The binder covers a surface of the Clp protease adapter protein ClpS where strands, loops and the end of a helix meet. Tryptophans, a proline and a histidine lie there among polar side chains and accessible backbone groups.

Target sequence: MAVVSAPAKPGTTWQRESAPVDVTDRAWVTIVWDDPVNLMSYVTYVFQKLFGYSEPHATKLMLQVHNEGKAVVSAGSRESMEVDVSKLHAAGLWATMQQDR

The starting design is a helical minibinder of 81 residues: SEEERKLAEGMARIRALFDEFREEYKDNFTDEINDKLMKITKKAFLKAAKELGMSKEVIRAFSRQANIYFNRMTLELLALR

In silico complex, binder last:
Amino acid sequence: MAVVSAPAKPGTTWQRESAPVDVTDRAWVTIVWDDPVNLMSYVTYVFQKLFGYSEPHATKLMLQVHNEGKAVVSAGSRESMEVDVSKLHAAGLWATMQQDR
Amino acid sequence: SEEERKLAEGMARIRALFDEFREEYKDNFTDEINDKLMKITKKAFLKAAKELGMSKEVIRAFSRQANIYFNRMTLELLALR
Repeated sequence: MAVVSAPAKPGTTWQRESAPVDVTDRAWVTIVWDDPVNLMSYVTYVFQKLFGYSEPHATKLMLQVHNEGKAVVSAGSRESMEVDVSKLHAAGLWATMQQDR
Repeated sequence: SEEERKLAEGMARIRALFDEFREEYKDNFTDEINDKLMKITKKAFLKAAKELGMSKEVIRAFSRQANIYFNRMTLELLALR
């Protein structure tokens, strides 16, 4: 349900029109999956290179992928996650995106 | 080329797997079922790569295409729930 605003009046906070609007704008996430091709050190490198993560943080995510089968590696808008997934695919990693529910 | 044929055959196996999986779980797709799909996709990927005698270069292309396909199908299944 969309939020409707009428901001023309001073002192009026943003309010929904009469219909109940419960718009939950949940973030999108990118998930990297453990895959049969890539070495663990390469995965760590990719996280550092693509996302600018520190080595300890990239290592933590890589270990989560290895030990738990997957990790959430980024979150944001749908458009941003599409870009992140595309970069991960180009690097040869297994990645999906979904809206965080 | 022979490389192209191997890649196409590998992808045909992945697509057939997903068609069966979609029919079974289209009304009950959960995070747990998505985890299961990844596990069977990995198995199918490795089996096809071995059986078809894929080179390292073909394996890399196969991995990328299978992964793009997995992402697309996961998004589709999530939209159904």

Its second helix lies against target Trp33, Pro36, Val37 and Trp94. Its third runs past target His89 and along the strand bearing Thr96, Met97 and Gln98. Every structure and outcome described here is a computed prediction, not a laboratory measurement. Each mutant is made from, and compared with, the best design so far.

## Mutant 1: L78M and R81Q

Binder Leu78 rests against target Gln98, while the terminal Arg81 lies against target Arg101, a like charge. The thing to know about L78M with R81Q is that the pair strengthens the predicted interaction, and both are carried forward. Met78 still meets Gln98, and Gln81 has no lasting contact. Relief of charge repulsion is a plausible cause, although neither mutation is tested alone.

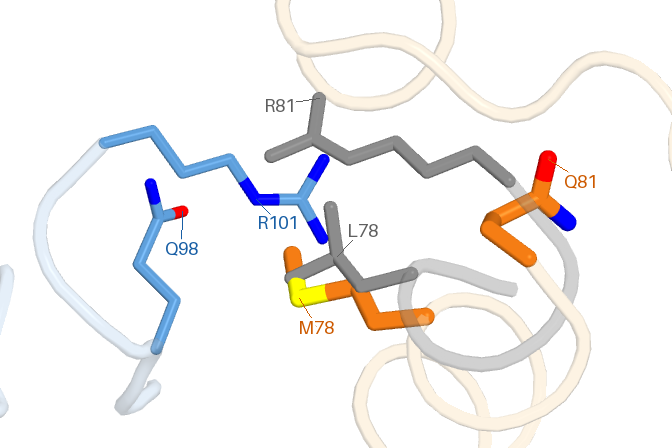
L78M and R81Q beside target Gln98 and Arg101, with old side chains gray, new ones orange and target residues blue. Each close-up shows one of several predicted models, with close polar atoms joined by dashes; the description keeps to bonds found in a majority of the models.

## Mutant 2: D31Y

Asp31, in the binder's second helix, only grazes target Gln98. Under D31Y, predicted binding is better, and the mutation is kept. Tyr31 settles against Gln98. The gain could come either from the ring's broader surface or from removal of the aspartate.

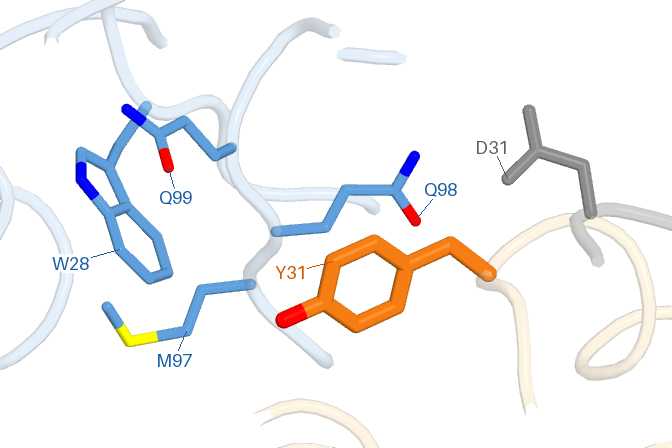
D31Y with target Trp28, Met97, Gln98 and Gln99.

## Mutant 3: I68Y

Ile68, in the binder's third helix, sits against target His89. With I68Y, the binder is expected to hold the target less firmly, so isoleucine stays. The tyrosine hardly reaches His89 despite its size, which suggests that a compact, branched side chain fits against the histidine more readily than a long, rigid ring.

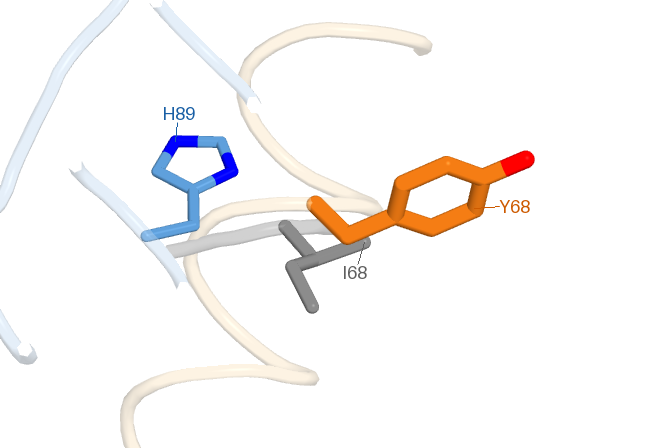
I68Y with target His89.

## Mutant 4: N67M

Binder Asn67, in the third helix, touches target His89 and Trp94 and forms hydrogen bonds to His89 and the backbone of Leu93 and Ala95. The computed result for N67M is improved binding, and the mutation is carried forward.

Met67 gives up those hydrogen bonds but stays against both rings. Elsewhere, binder Lys42 gains a salt bridge to target Asp34 and contact with Pro36, while binder Thr41 leaves Trp94. A buried amide must shed water, a cost its hydrogen bonds may not repay, so a flexible nonpolar side chain may suit this aromatic site better.

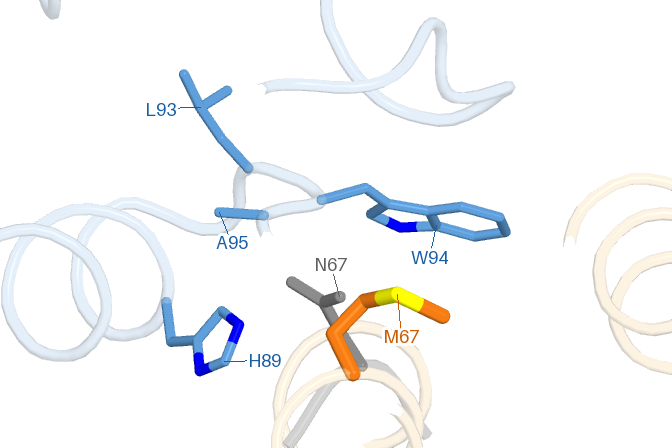
N67M with target His89, Leu93, Trp94 and Ala95.

## Mutant 5: E3D and Y31S

Glu3, in the binder's first helix, has no persistent target contact, whereas Tyr31 leans on target Gln98. The double mutant brings no predicted gain or loss and is not adopted. Asp3 also lacks a partner, Ser31 just brushes target Lys70, and binder Met78 picks up contact with Gln98. The tyrosine ring appears dispensable.

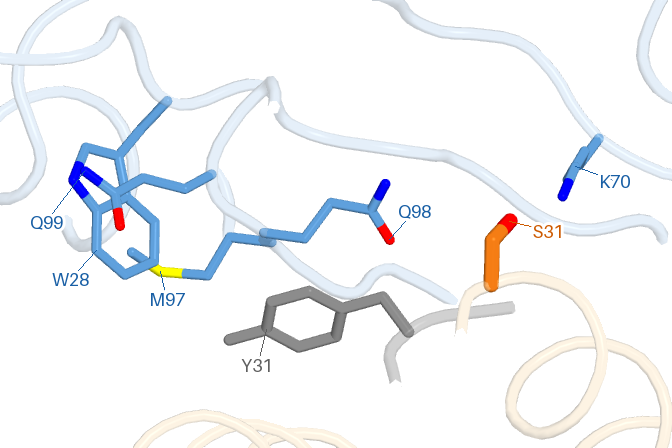
Y31S with target Trp28, Lys70, Met97, Gln98 and Gln99.

## Mutant 6: F45L and N71V

Binder Phe45, in the second helix, spans target Pro36, Val37 and Trp94. Binder Asn71, in the third, touches target Thr96 and hydrogen-bonds to the backbone of Met97. In the model, this mutant looks like a far worse binder than the best design so far, and it is dropped.

Leu45 reaches only Trp94, and Val71 touches Thr96 and Met97 without the hydrogen bond. Binder Lys42 also loses its salt bridge, and binder Ser63 its hydrogen bond to Trp94. Reduced coverage of the loop, the missing backbone bond or both may be responsible.

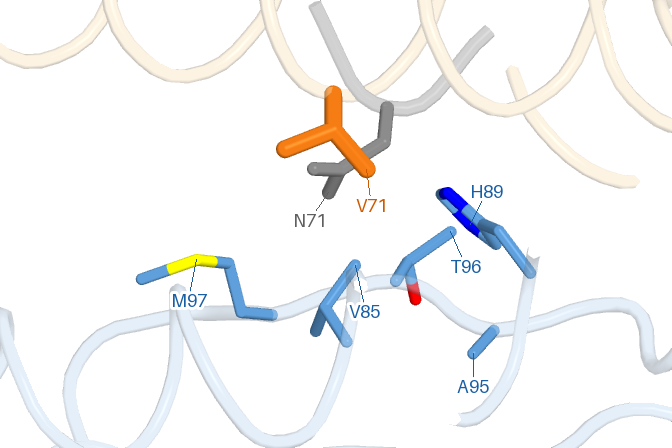
N71V with target Val85, His89, Ala95, Thr96 and Met97.

## Mutant 7: L75G

Leu75, in the binder's third helix, nestles against target Trp28 and Met97. The main point about L75G is that it greatly weakens the predicted interaction, so leucine stays. Gly75 makes no stable contact, and binder Asn34, Lys42 and Arg64 lose interactions while Arg60 and Asn71 gain others. Glycine probably leaves a hydrophobic patch uncovered and may also loosen the helix.

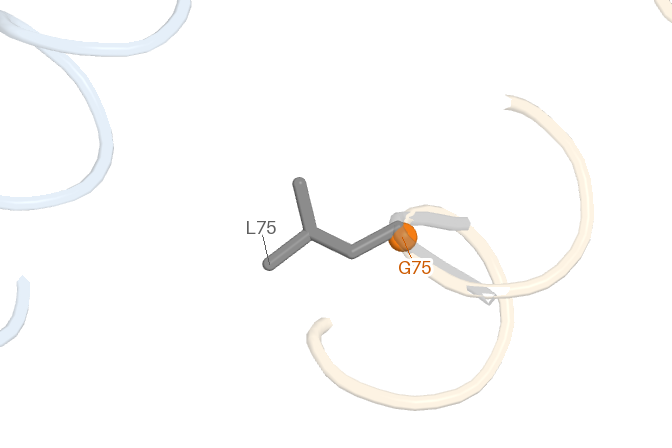
L75G, with the old binder laid onto the new pose and no target residues drawn.

## Mutant 8: Y31K

Lysine replaces binder Tyr31, the neighbor of target Gln98. Under Y31K, modelled binding is essentially unaffected, and tyrosine is retained. Lys31 lies along target Arg101 and hydrogen-bonds to its backbone, while binder Met78 meets Gln98 and binder Asn71 meets target His89. One set of contacts seems to substitute for another.

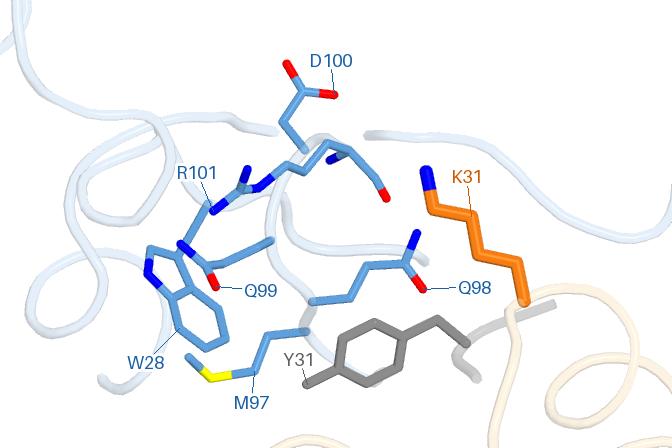
Y31K with target Trp28 and the stretch from Met97 to Arg101.

## Mutant 9: L46I

Leu46, in the binder's second helix, touches target Pro36. With L46I, the binder is predicted to hold the target about as firmly, and leucine remains. Ile46 keeps the proline contact, so the branching of the side chain appears to matter little.

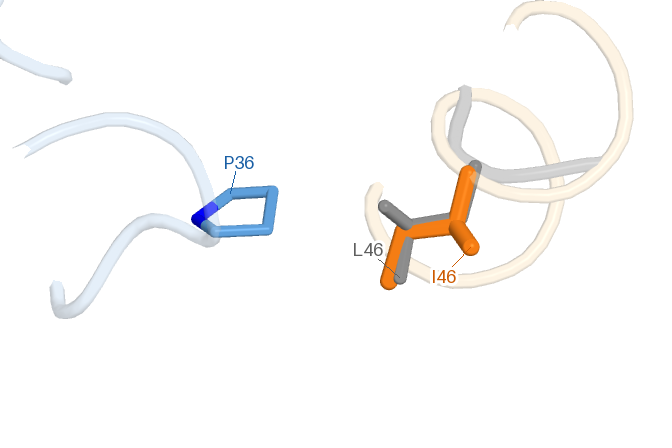
L46I with target Pro36.

## Mutant 10: M67W and L75Y

Binder Met67 lies against target His89 and Trp94, and binder Leu75 against target Trp28 and Met97. The model's verdict on M67W with L75Y is severely impaired binding, and neither is kept.

Trp67 adds contacts with target Leu93 and Ala95, but Tyr75 leaves the leucine's partners and only skims target Glu82, Val85, Ser86 and His89. The whole binder shifts, and its Phe45 loses target Val37. The larger rings may not fit the original arrangement, though their separate effects are unknown.

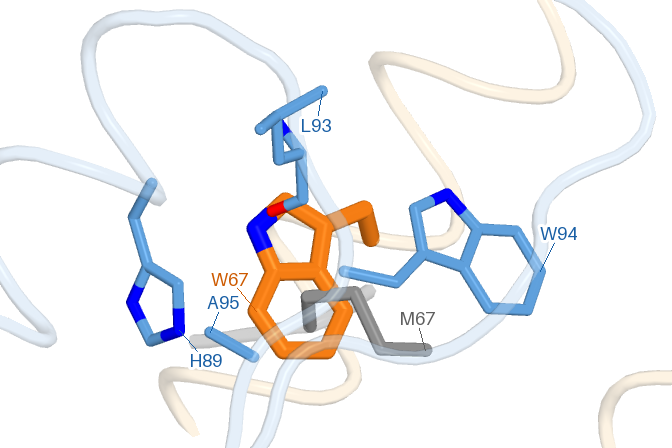
M67W with target His89, Leu93, Trp94 and Ala95.

## Mutant 11: M38L

Met38, in the binder's second helix, contacts target Trp33 and Trp94. In the prediction, M38L looks neither better nor worse than the best design so far, which stands. Leu38 reaches both tryptophans, suggesting that either nonpolar side chain can cover them.

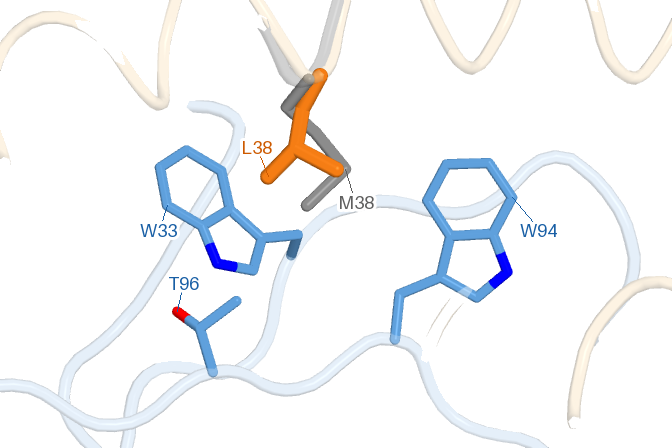
M38L with target Trp33, Trp94 and Thr96.

## Mutant 12: L46G

This mutation removes the side chain with which binder Leu46 meets target Pro36. L46G comes out about even in predicted binding and is not taken up. Gly46 has no steady partner, so the leucine's contact seems to add little, perhaps because binder Lys42 and Phe45 also cover the proline.

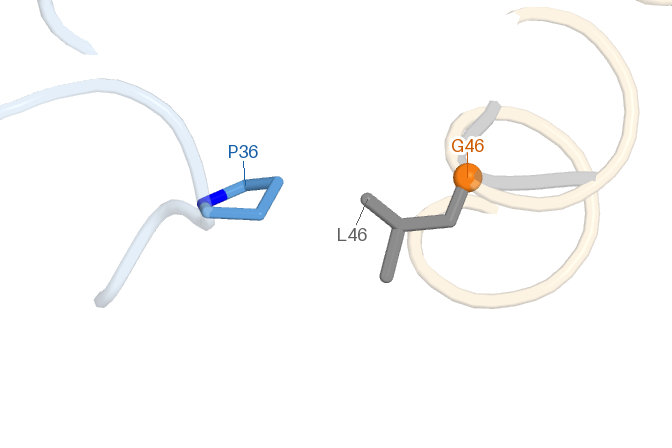
L46G with target Pro36.

## Mutant 13: Y31P

Proline takes the place of binder Tyr31, which rests on target Gln98. The thing to note about Y31P is that it leaves the predicted interaction much as it is, and tyrosine stays. Pro31 only grazes target Arg101, and binder Met78 again meets Gln98. Since serine, lysine and proline all roughly match tyrosine, the benefit of D31Y probably lies in losing the aspartate.

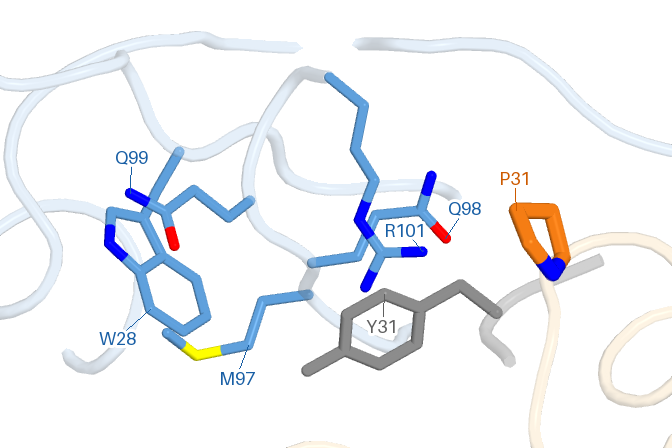
Y31P with target Trp28, Met97, Gln98, Gln99 and Arg101.

## Mutant 14: L75M

Binder Leu75, the partner of target Trp28 and Met97, becomes an unbranched residue of similar size. Under L75M, computed binding is far worse, and the mutation is discarded. Met75 loses both partners and barely reaches target Ser86. Hydrophobic character alone is apparently insufficient, and the site seems to depend on leucine's shape.

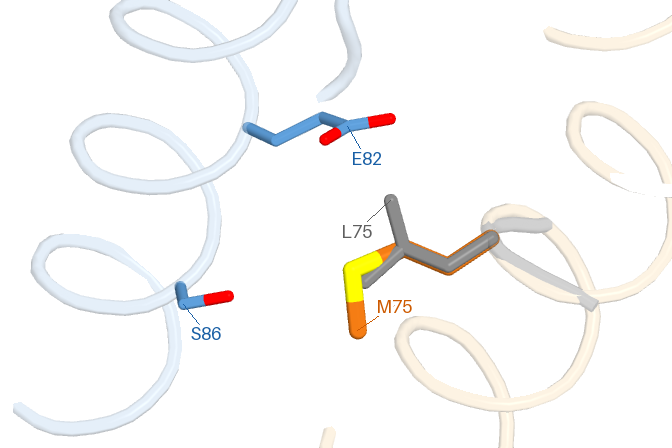
L75M with target Glu82 and Ser86, the old binder laid onto the new pose.

## Mutant 15: D35W

Asp35, in the binder's second helix, touches target Trp33 and forms a salt bridge with target Lys70. With D35W, the binder is expected to hold on about as firmly, and aspartate is retained. Trp35 lies against target Trp33, Gly69 and Lys70. Either the added packing offsets the lost salt bridge, or the bridge contributes little.

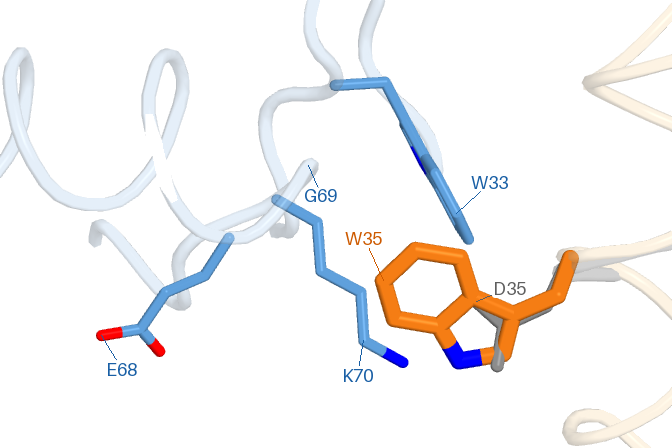
D35W with target Trp33, Glu68, Gly69 and Lys70.

## Mutant 16: D35E

Glutamate lengthens binder Asp35, beside target Trp33 and Lys70, by one carbon. The model returns essentially unaltered binding for D35E, which is not adopted. Glu35 preserves both the packing and the salt bridge, probably because the flexible lysine accommodates either length.

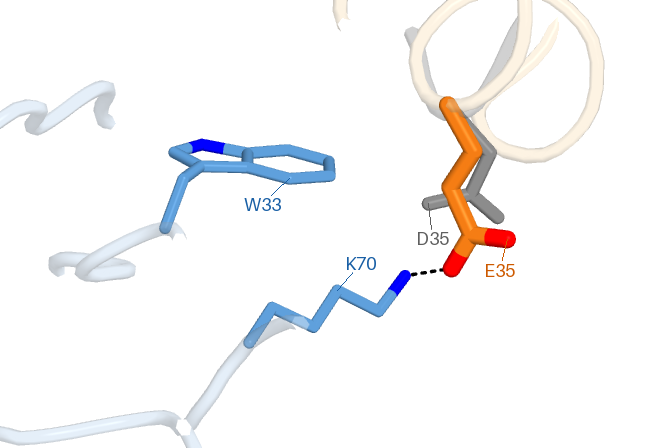
D35E with target Trp33 and Lys70.

## Mutant 17: D35S and N71S

Serines replace binder Asp35, which meets target Trp33 and Lys70, and binder Asn71, which meets target Thr96 and the Met97 backbone. This mutant is one to drop, with far worse predicted binding. The binder cannot be placed reliably, so no new contacts explain the result. Serine may be too short to reach the backbone from position 71, but D35S could also contribute.

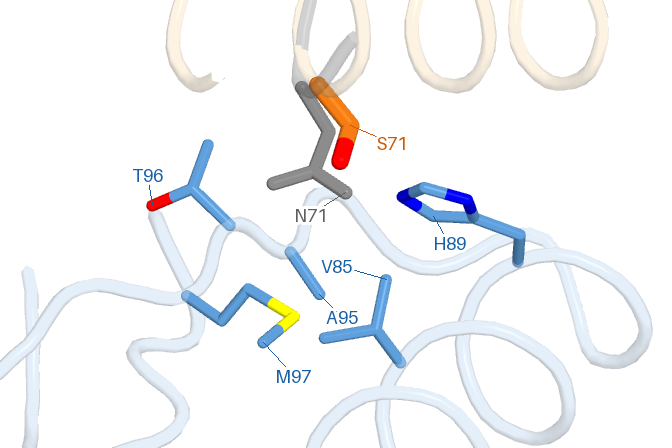
N71S with target Val85, His89, Ala95, Thr96 and Met97, the mutant laid onto the earlier design's pose.

## The resulting design

The best design overall is mutant 4, which carries D31Y, N67M, L78M and R81Q: SEEERKLAEGMARIRALFDEFREEYKDNFTYEINDKLMKITKKAFLKAAKELGMSKEVIRAFSRQAMIYFNRMTLELMALQ

Its predicted binding is far better than that of the starting design, and its interface is modelled with confidence.

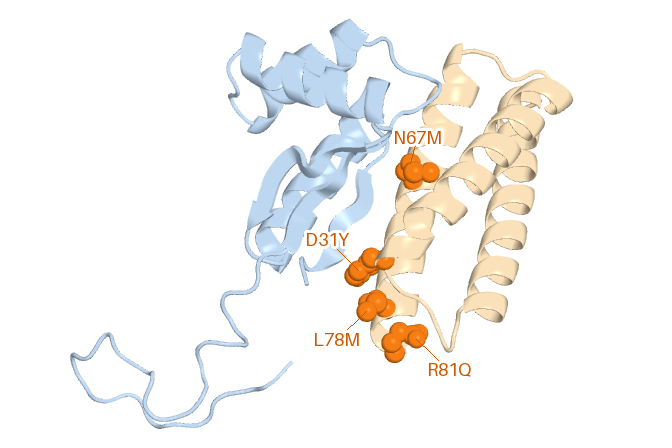
The final complex, with the target pale blue, the binder pale orange and side chains that differ from the start as orange spheres.

## What ClpS asks of a binder

The predictions favor closely fitted nonpolar side chains along the binder's third helix: Leu75 against target Trp28 and Met97, Met67 against target His89 and Trp94, and Ile68 against His89. They also favor keeping binder Phe45 over the target's Pro36 loop and binder Asn71 bonded to the Met97 backbone, although that evidence comes only from double mutants.

Other binder positions are more forgiving. Methionine or leucine serves at 38, aspartate, glutamate or tryptophan at 35, and even glycine at 46. At 31, every replacement tried appears preferable to aspartate. Near the C-terminus, Met78 and a neutral Gln81 are favored as a pair.

The predictions argue against glycine or methionine at 75, tyrosine at 68, and large rings at 67 and 75 together. Less certainly, they discourage a positive charge at binder position 81, beside target Arg101.